# Mutations in an antibody Fv against a TUDOR domain-containing protein

The target was the Hypervirulence associated protein TUDOR domain-containing protein from Agaricomycetes.

Target sequence: MTHYKSGDKVEYRPIGGASDNVAHSTGEIVDVVEEENGEKKYAIKNDNTGKTANYMEMNIVKKI

Starting Fv, numbered sequentially along each chain: VH: EVQLVQSGAEVKKPGESLKISCKGSGYSFTSYFLGWVRQMPGKGLEWMGIINPKNSLTRYSPSFQGQVTISADKSISTAYLQWSSLKASDTAMYYCARLTSTSPAFAFWGQGTLVTVSS VL: DIVMTQSPDSLAVSLGERATINCKSSQSVLHDVYDKYALAWYQQKPGQPPKLLIYWASTRESGVPDRFSGSGSGTDFTLTISSLQAEDVAVYYCQQGLDTRLTFGQGTKVEIK

Computed backbone of the complex, before any changes:
Amino acid sequence: MTHYKSGDKVEYRPIGGASDNVAHSTGEIVDVVEEENGEKKYAIKNDNTGKTANYMEMNIVKKI
Amino acid sequence: EVQLVQSGAEVKKPGESLKISCKGSGYSFTSYFLGWVRQMPGKGLEWMGIINPKNSLTRYSPSFQGQVTISADKSISTAYLQWSSLKASDTAMYYCARLTSTSPAFAFWGQGTLVTVSS
Amino acid sequence: DIVMTQSPDSLAVSLGERATINCKSSQSVLHDVYDKYALAWYQQKPGQPPKLLIYWASTRESGVPDRFSGSGSGTDFTLTISSLQAEDVAVYYCQQGLDTRLTFGQGTKVEIK
Repeated sequence: MTHYKSGDKVEYRPIGGASDNVAHSTGEIVDVVEEENGEKKYAIKNDNTGKTANYMEMNIVKKI
Repeated sequence: EVQLVQSGAEVKKPGESLKISCKGSGYSFTSYFLGWVRQMPGKGLEWMGIINPKNSLTRYSPSFQGQVTISADKSISTAYLQWSSLKASDTAMYYCARLTSTSPAFAFWGQGTLVTVSS
Repeated sequence: DIVMTQSPDSLAVSLGERATINCKSSQSVLHDVYDKYALAWYQQKPGQPPKLLIYWASTRESGVPDRFSGSGSGTDFTLTISSLQAEDVAVYYCQQGLDTRLTFGQGTKVEIK
């Protein structure tokens, strides 16, 4: 069951850590790719830099 | 002061199960990812996997996927590394280490847990 | 996974001389949000856990002597010890931290010549 999908706007942790004291970032999921082991990669376009990179579900805090 | 205190050394036989622990203190346990690193005798550091203790989501190195289980019990600020059936090749030092929010690096390390698996 | 390759596997350097350790990644480790390389260096002495020396490729961790410096860009990175001291005899590791994947190089042993 996909928790997040392309087009979702998300708050996420670009560096590991779940801290509320950590500066989170925001962006849009532009692609979701499933790895061979069933794990999903989320291509997130960052709202501040405009750059896109892959993140895992553990990096995503919530939809916004 | 941030501390990661690991459970004591283990001497086991092949085929036995094992669960070792890493207790975090001096920080909010659920606020930081925690990783496990293996070092075989005389060898280098190998990242095994990482856990978000807040929701127990994990990511494993491909070399360790399906070989170990990483888990956490946030109510007691403790992470675990677990084998269902040990092999002699699991003989190694195992470190837990905390990822920081300011860099993708391990600034805080446990003292290590030596696991010896021999017949 | 991103593969991290160090060279040399070992080196011997006279006290007070410069030690240079190279680390190469199989792909770029540039972090999209921070525009910095997700590359760290660690020192490990026998019987001890690793100690973080350098993060973001060139930033020294607090308490690390000025003789340790990191440099590089793209896929090629260097740890330099400008004047080797006796206490610097250790194994040094590079590590990349992109994509919540934290892979280490194989290590470089530094000895006194």

All structures and binding outcomes were predicted by computation rather than measured.

## The light-chain loops and the target's acidic patch

Step 1 mutated light-chain H to D at position 31, and the modeled complex seemed more loosely bound. The histidine had rested against target P14 and hydrogen-bonded to its backbone. The aspartate variant could not be placed reliably, leaving the cause uncertain.

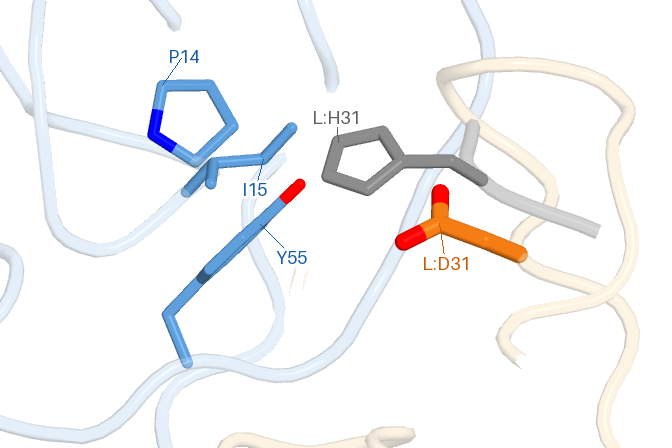
Light-chain H to D at position 31 near target P14, I15 and Y55, with the old side chain gray, the new one orange and target residues blue. Throughout, dashed lines are the polar contacts of just the one model drawn; the text follows the consensus of the predictions, so the two can differ.

Step 2 changed heavy-chain R to K at position 59, and predicted binding was weaker than for the parent sequence. Arginine had formed salt bridges with target E35 and E39. Lysine kept target E39 and M56 but lost E35, suggesting that the broad guanidinium group spanned this acidic patch better.

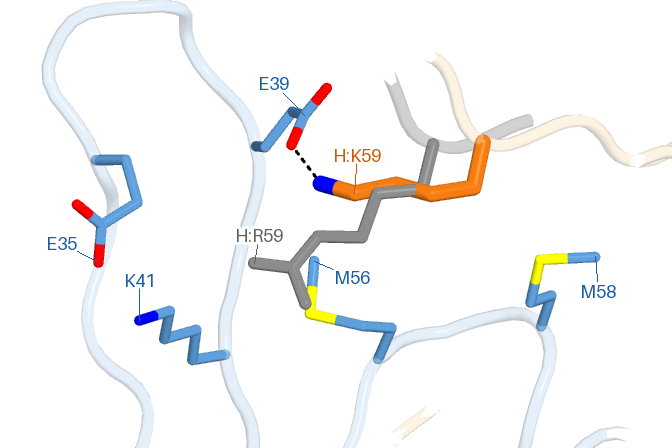
Heavy-chain R to K at position 59, with target E35, E39 and M56.

For step 3, heavy-chain T to M at position 100 with light-chain R to Y at position 101, the model indicated essentially unaltered binding. Heavy-chain residue 100 only grazed the target in either form. Tyrosine removed a positive charge near target K41 but made no stable contact. Neither mutation was kept.

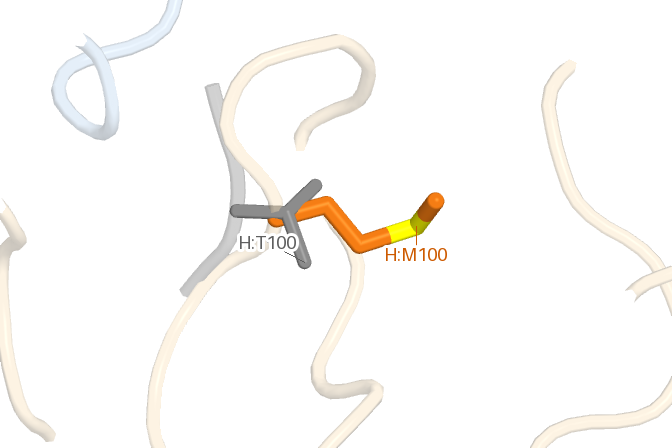
Heavy-chain T to M at position 100, with no target residue close enough to draw.

With light-chain V to E at position 33 in step 4, the modeled complex seemed more tightly bound. Valine had lain against target P14, whereas glutamate hydrogen-bonded to target Y12, N46 and Y55. A carboxylate suits these hydroxyl and amide donors, which probably outweighed the loss of contact between light-chain H31 and target P14. This variant became the parent sequence.

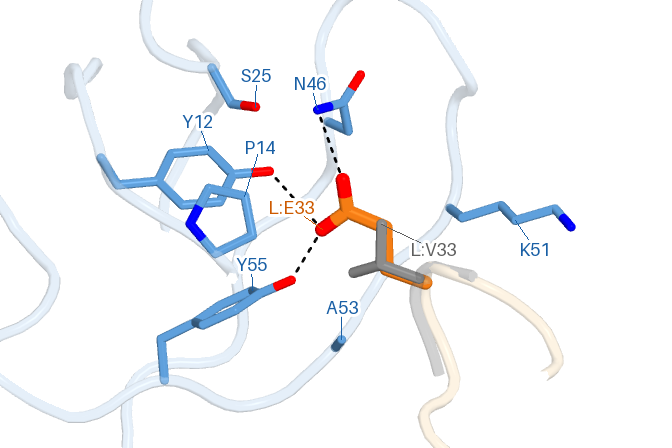
Light-chain V to E at position 33 near target Y12, N46 and Y55, with the old binder laid onto the new pose.

Step 5 combined heavy-chain P to V at position 104 with light-chain D to E at position 35. Predicted binding was about the same as for the parent sequence, which was retained. Valine, like proline, only brushed target I15, and either acid formed a salt bridge with target K51, so the extra length appeared to add little.

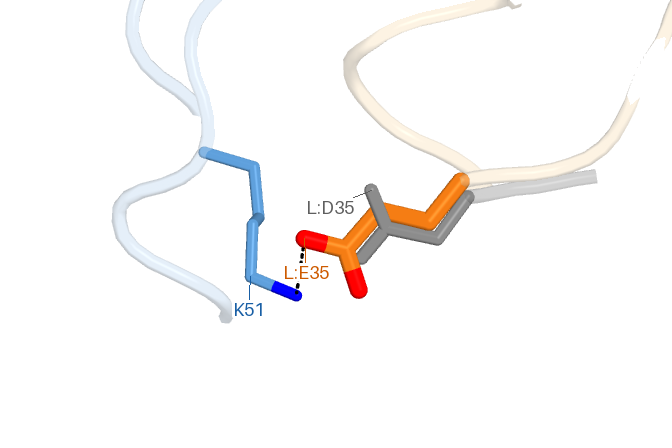
Light-chain D to E at position 35, with target K51.

## Around target P14, I15 and K41

Step 6 introduced heavy-chain S to L at position 103 and light-chain E to W at position 33, Y to I at position 34 and W to I at position 56. The model indicated impaired binding. The new tryptophan packed broadly but lacked glutamate's hydrogen bond to target N46, and light-chain positions 34 and 56 lost their packing against target I15. New contacts, including leucine's with target P14, apparently did not compensate.

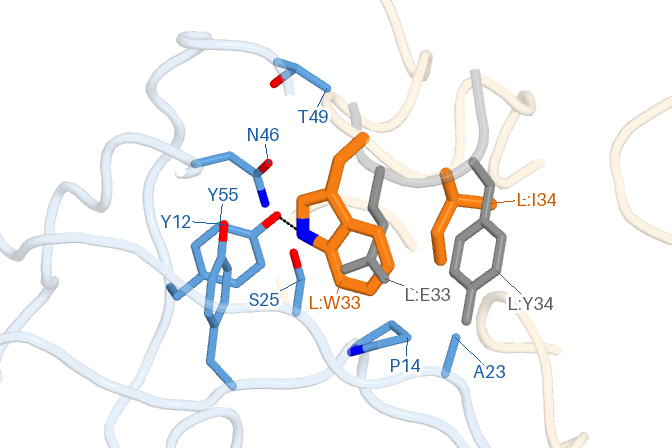
Light-chain E to W at position 33 and Y to I at position 34 near target Y12, P14 and N46, with the old binder laid onto the new pose.

Step 7 changed heavy-chain F to L at position 33 and I to L at position 51, plus light-chain D to N at position 35 and D to L at position 99. The modeled complex seemed looser. The light-chain salt bridges to target K51 and K41 disappeared, although light-chain L99 packed against target K41, N54 and M56. Heavy-chain L33 lacked phenylalanine's contacts with target M58 and N59. Any of these losses could have contributed.

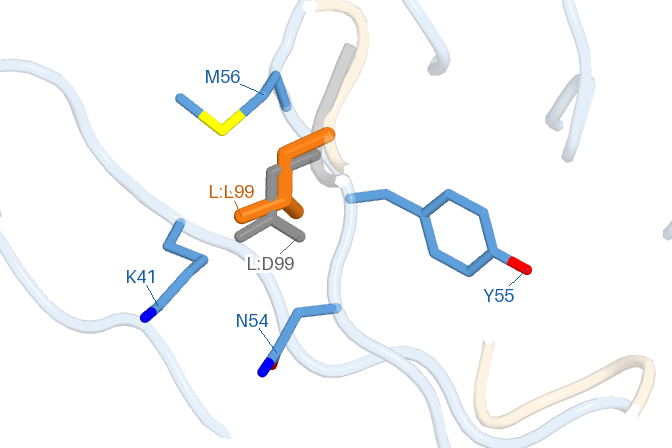
Light-chain D to L at position 99, with target K41, N54 and M56.

With heavy-chain S to T at position 31 and light-chain D to P at position 99 in step 8, predicted binding was weaker than for the parent sequence. Threonine kept the hydrogen bond with target R13 but not those with A18 and D20. Proline exchanged the salt bridge to target K41 for packing against Y55. Either loss of polar pairing might have been responsible.

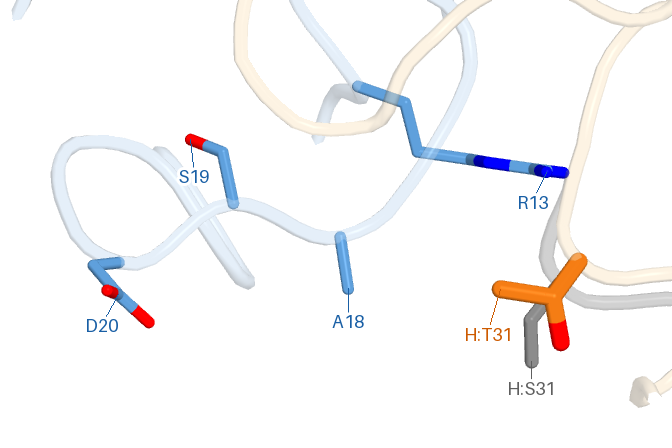
Heavy-chain S to T at position 31, with target R13, A18, S19 and D20.

For step 9, light-chain R to P at position 101, the model indicated impaired binding. Arginine had only skimmed target N37, and proline made no lasting contact, so local contacts explained little. Since tyrosine had been tolerated in step 3, proline's backbone constraint may have shifted the pose, and heavy-chain hydrogen bonds to target G16 and D20 were indeed lost.

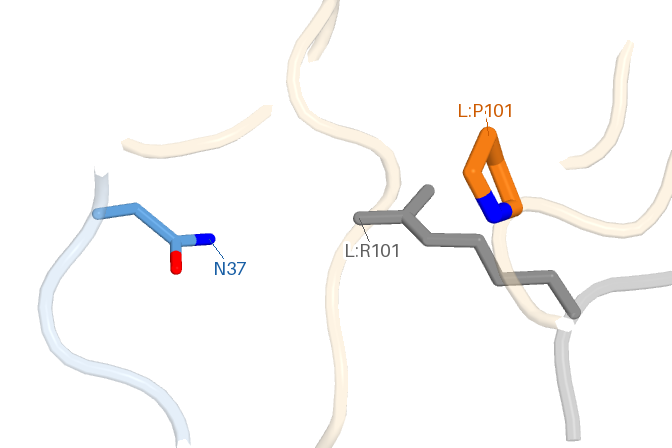
Light-chain R to P at position 101, with target N37.

With light-chain Y to H at position 34 in step 10, the modeled complex seemed more loosely bound. Tyrosine had covered target P14 and I15, while histidine reached only I15. This nonpolar surface probably preferred the larger, more hydrophobic ring.

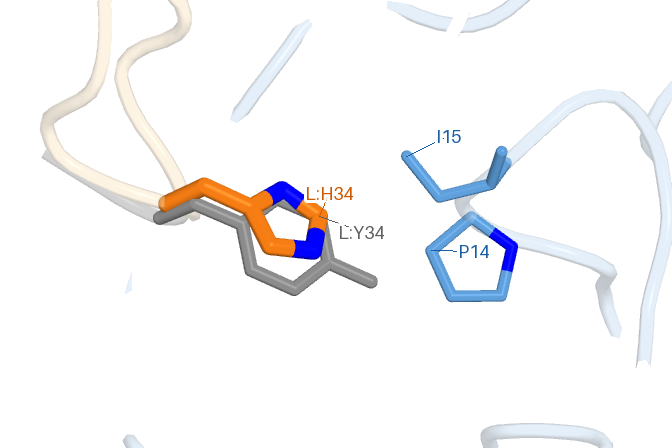
Light-chain Y to H at position 34, with target P14 and I15.

Step 11 paired light-chain D to K at position 32 with Y to F at position 34, and predicted binding was stronger than for the parent sequence. Phenylalanine still covered target P14 and I15, suggesting that the hydroxyl was dispensable. Aspartate had packed against target A53, which lysine touched only lightly, while light-chain R101 gained a salt bridge to target E35. Both mutations were carried forward, their separate contributions unresolved.

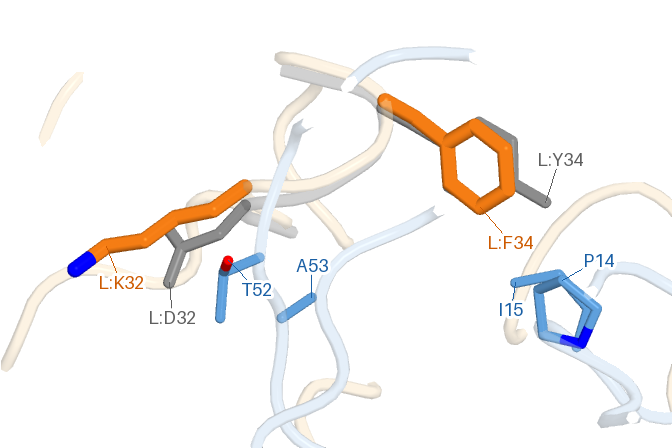
Light-chain Y to F at position 34 and D to K at position 32, with target P14, I15, T52 and A53.

## The heavy-chain rim and the polar site at target N46

For step 12, heavy-chain T to V at position 30, the model indicated essentially unaltered binding. Both residues made only glancing contact with target R13, so replacing a hydroxyl with a methyl presumably mattered little. The parent sequence was retained.

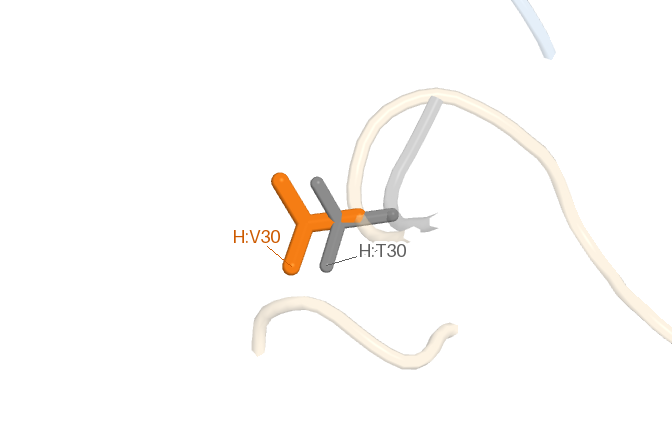
Heavy-chain T to V at position 30, with no target residue close enough to draw.

Step 13 combined heavy-chain S to T at position 101 with light-chain H to E at position 31, E to V at position 33 and R to S at position 101. The modeled complex seemed far more loosely bound. Valine could not sustain the hydrogen bonds gained in step 4, and the light-chain salt bridges to target E35 and K51 also vanished. These losses probably outweighed threonine's contact with target S19 and the new glutamate's hydrogen bond to target Y55.

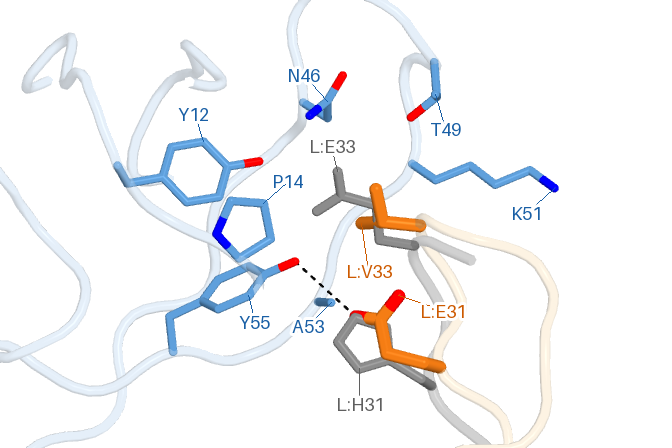
Light-chain E to V at position 33 and H to E at position 31, with target Y12, N46 and Y55.

With heavy-chain L to N at position 57 and T to N at position 102 in step 14, predicted binding was weaker than for the parent sequence. Leucine had packed against target E57 and M58, whereas its polar replacement kept only M58. Heavy-chain position 102 stayed at the fringe of target I15, making the lost leucine the likelier, though unproven, cause.

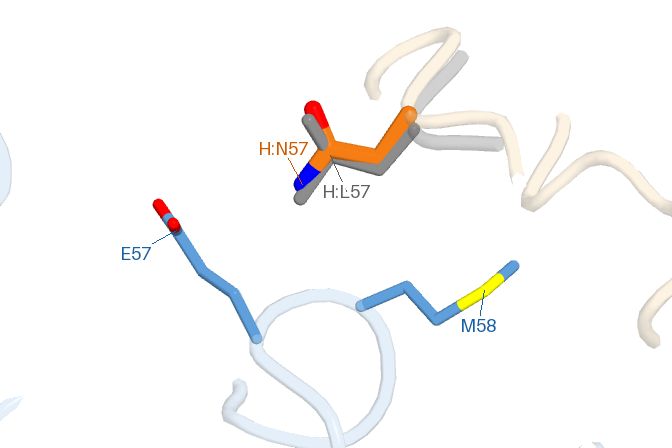
Heavy-chain L to N at position 57, with target E57 and M58.

Step 15 changed heavy-chain T to E at position 102 and P to V at position 104, plus light-chain K to E at position 32 and E to V at position 33. The model indicated greatly impaired binding. The first three positions remained marginal contacts, while light-chain V33 again lacked the hydrogen bonds to target Y12, N46 and Y55. That loss fitted step 4, although the other mutations may have added to it.

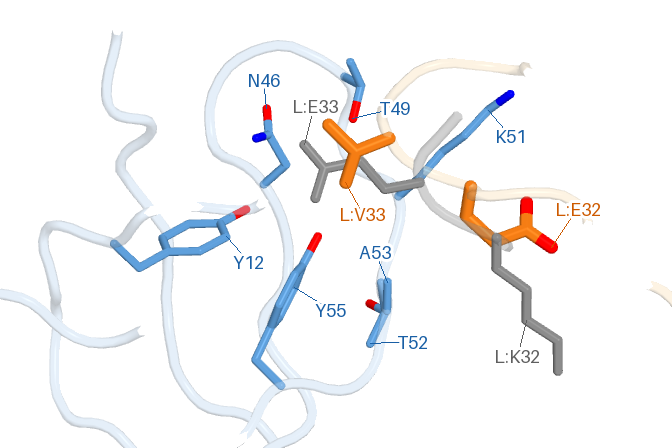
Light-chain E to V at position 33 and K to E at position 32, with target Y12, N46, K51 and Y55.

## The target's glycine loop and acidic patch

Step 16 introduced heavy-chain F to N at position 33, S to G at position 56 and L to Q at position 99, with light-chain A to V at position 38. The modeled complex seemed more tightly bound. Asparagine gave up phenylalanine's packing against target M58 and N59 but hydrogen-bonded to target R13 and, through its backbone, G16. Glutamine reached target G16, and heavy-chain T100 gained backbone hydrogen bonds with target G16 and G17. The other mutated positions made no persistent contact. Polar residues may have suited this loop's exposed backbone, but no mutation was tested alone. All four entered the parent sequence.

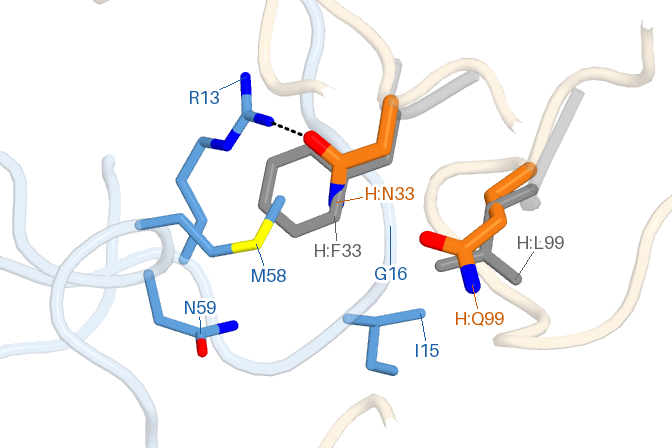
Heavy-chain F to N at position 33 and L to Q at position 99, with target R13, G16, M58 and N59.

With heavy-chain R to L at position 59 in step 17, predicted binding was far weaker than for the parent sequence. Leucine lay against target E39 and M56 but could not replace the salt bridges to target E35 and E39. Together with step 2, this suggested that both charge and side-chain shape mattered.

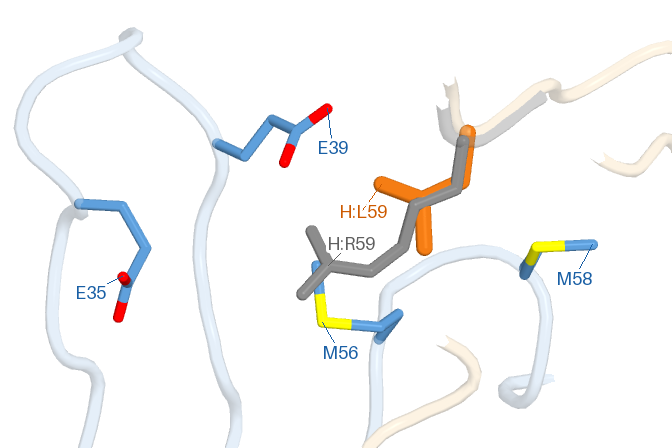
Heavy-chain R to L at position 59, with target E35, E39 and M56.

For step 18, heavy-chain R to V at position 59 with light-chain H to W at position 31, the model indicated greatly impaired binding. Tryptophan extended histidine's contact with target Y55 to P14 and I15 and hydrogen-bonded to Y55. Valine, however, forfeited arginine's salt bridges, and heavy-chain hydrogen bonds to target R13 were lost. Step 17 implicated the missing arginine, leaving tryptophan's own effect unknown.

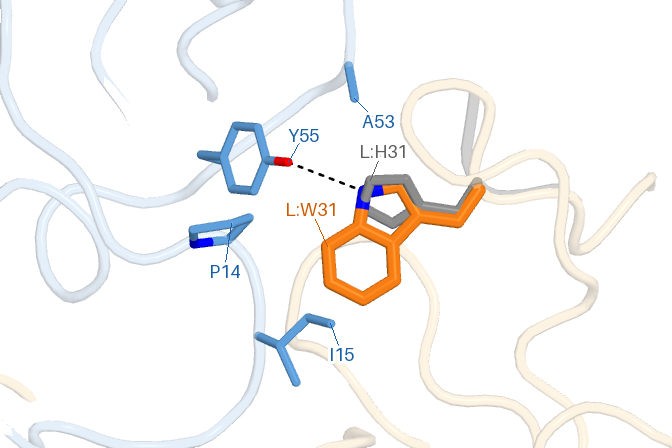
Light-chain H to W at position 31, with target P14, I15 and Y55.

## The whole interface

The best design came from step 16, carried the mutations of steps 4, 11 and 16, and was predicted to bind far better than the starting Fv.

Final sequence: VH: EVQLVQSGAEVKKPGESLKISCKGSGYSFTSYNLGWVRQMPGKGLEWMGIINPKNGLTRYSPSFQGQVTISADKSISTAYLQWSSLKASDTAMYYCARQTSTSPAFAFWGQGTLVTVSS VL: DIVMTQSPDSLAVSLGERATINCKSSQSVLHKEFDKYVLAWYQQKPGQPPKLLIYWASTRESGVPDRFSGSGSGTDFTLTISSLQAEDVAVYYCQQGLDTRLTFGQGTKVEIK

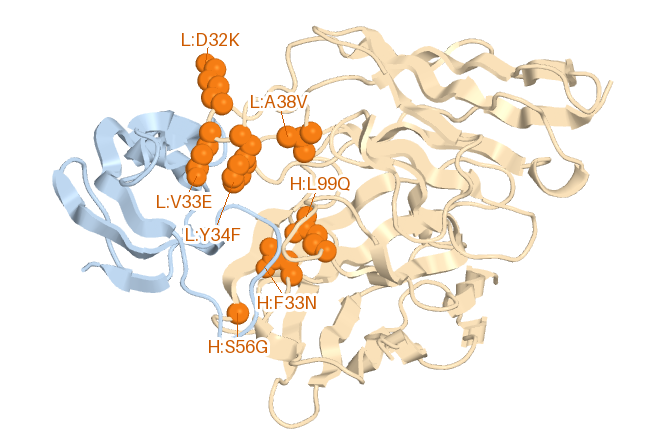
The final complex, with the target pale blue, the binder pale orange and side chains differing from the start as orange spheres.

The predictions most clearly favored arginine at heavy-chain position 59, spanning target E35 and E39, and glutamate at light-chain position 33, accepting hydrogen bonds from target Y12, N46 and Y55. They also favored phenylalanine or tyrosine at light-chain position 34 over target P14 and I15.

Combined mutations gave more tentative support to polar heavy-chain S31, N33 and Q99 along the target loop from R13 to D20, and to acids at light-chain positions 35 and 99 facing target K51 and K41. The same held for hydrophobic packing by light-chain W56 against target I15 and heavy-chain L57 against target E57 and M58.

Conservative changes at the rim offered little. The predictions disfavored aspartate at light-chain position 31, histidine at 34 and proline at 101, and above all the exchange of well-paired charged side chains for hydrophobic ones.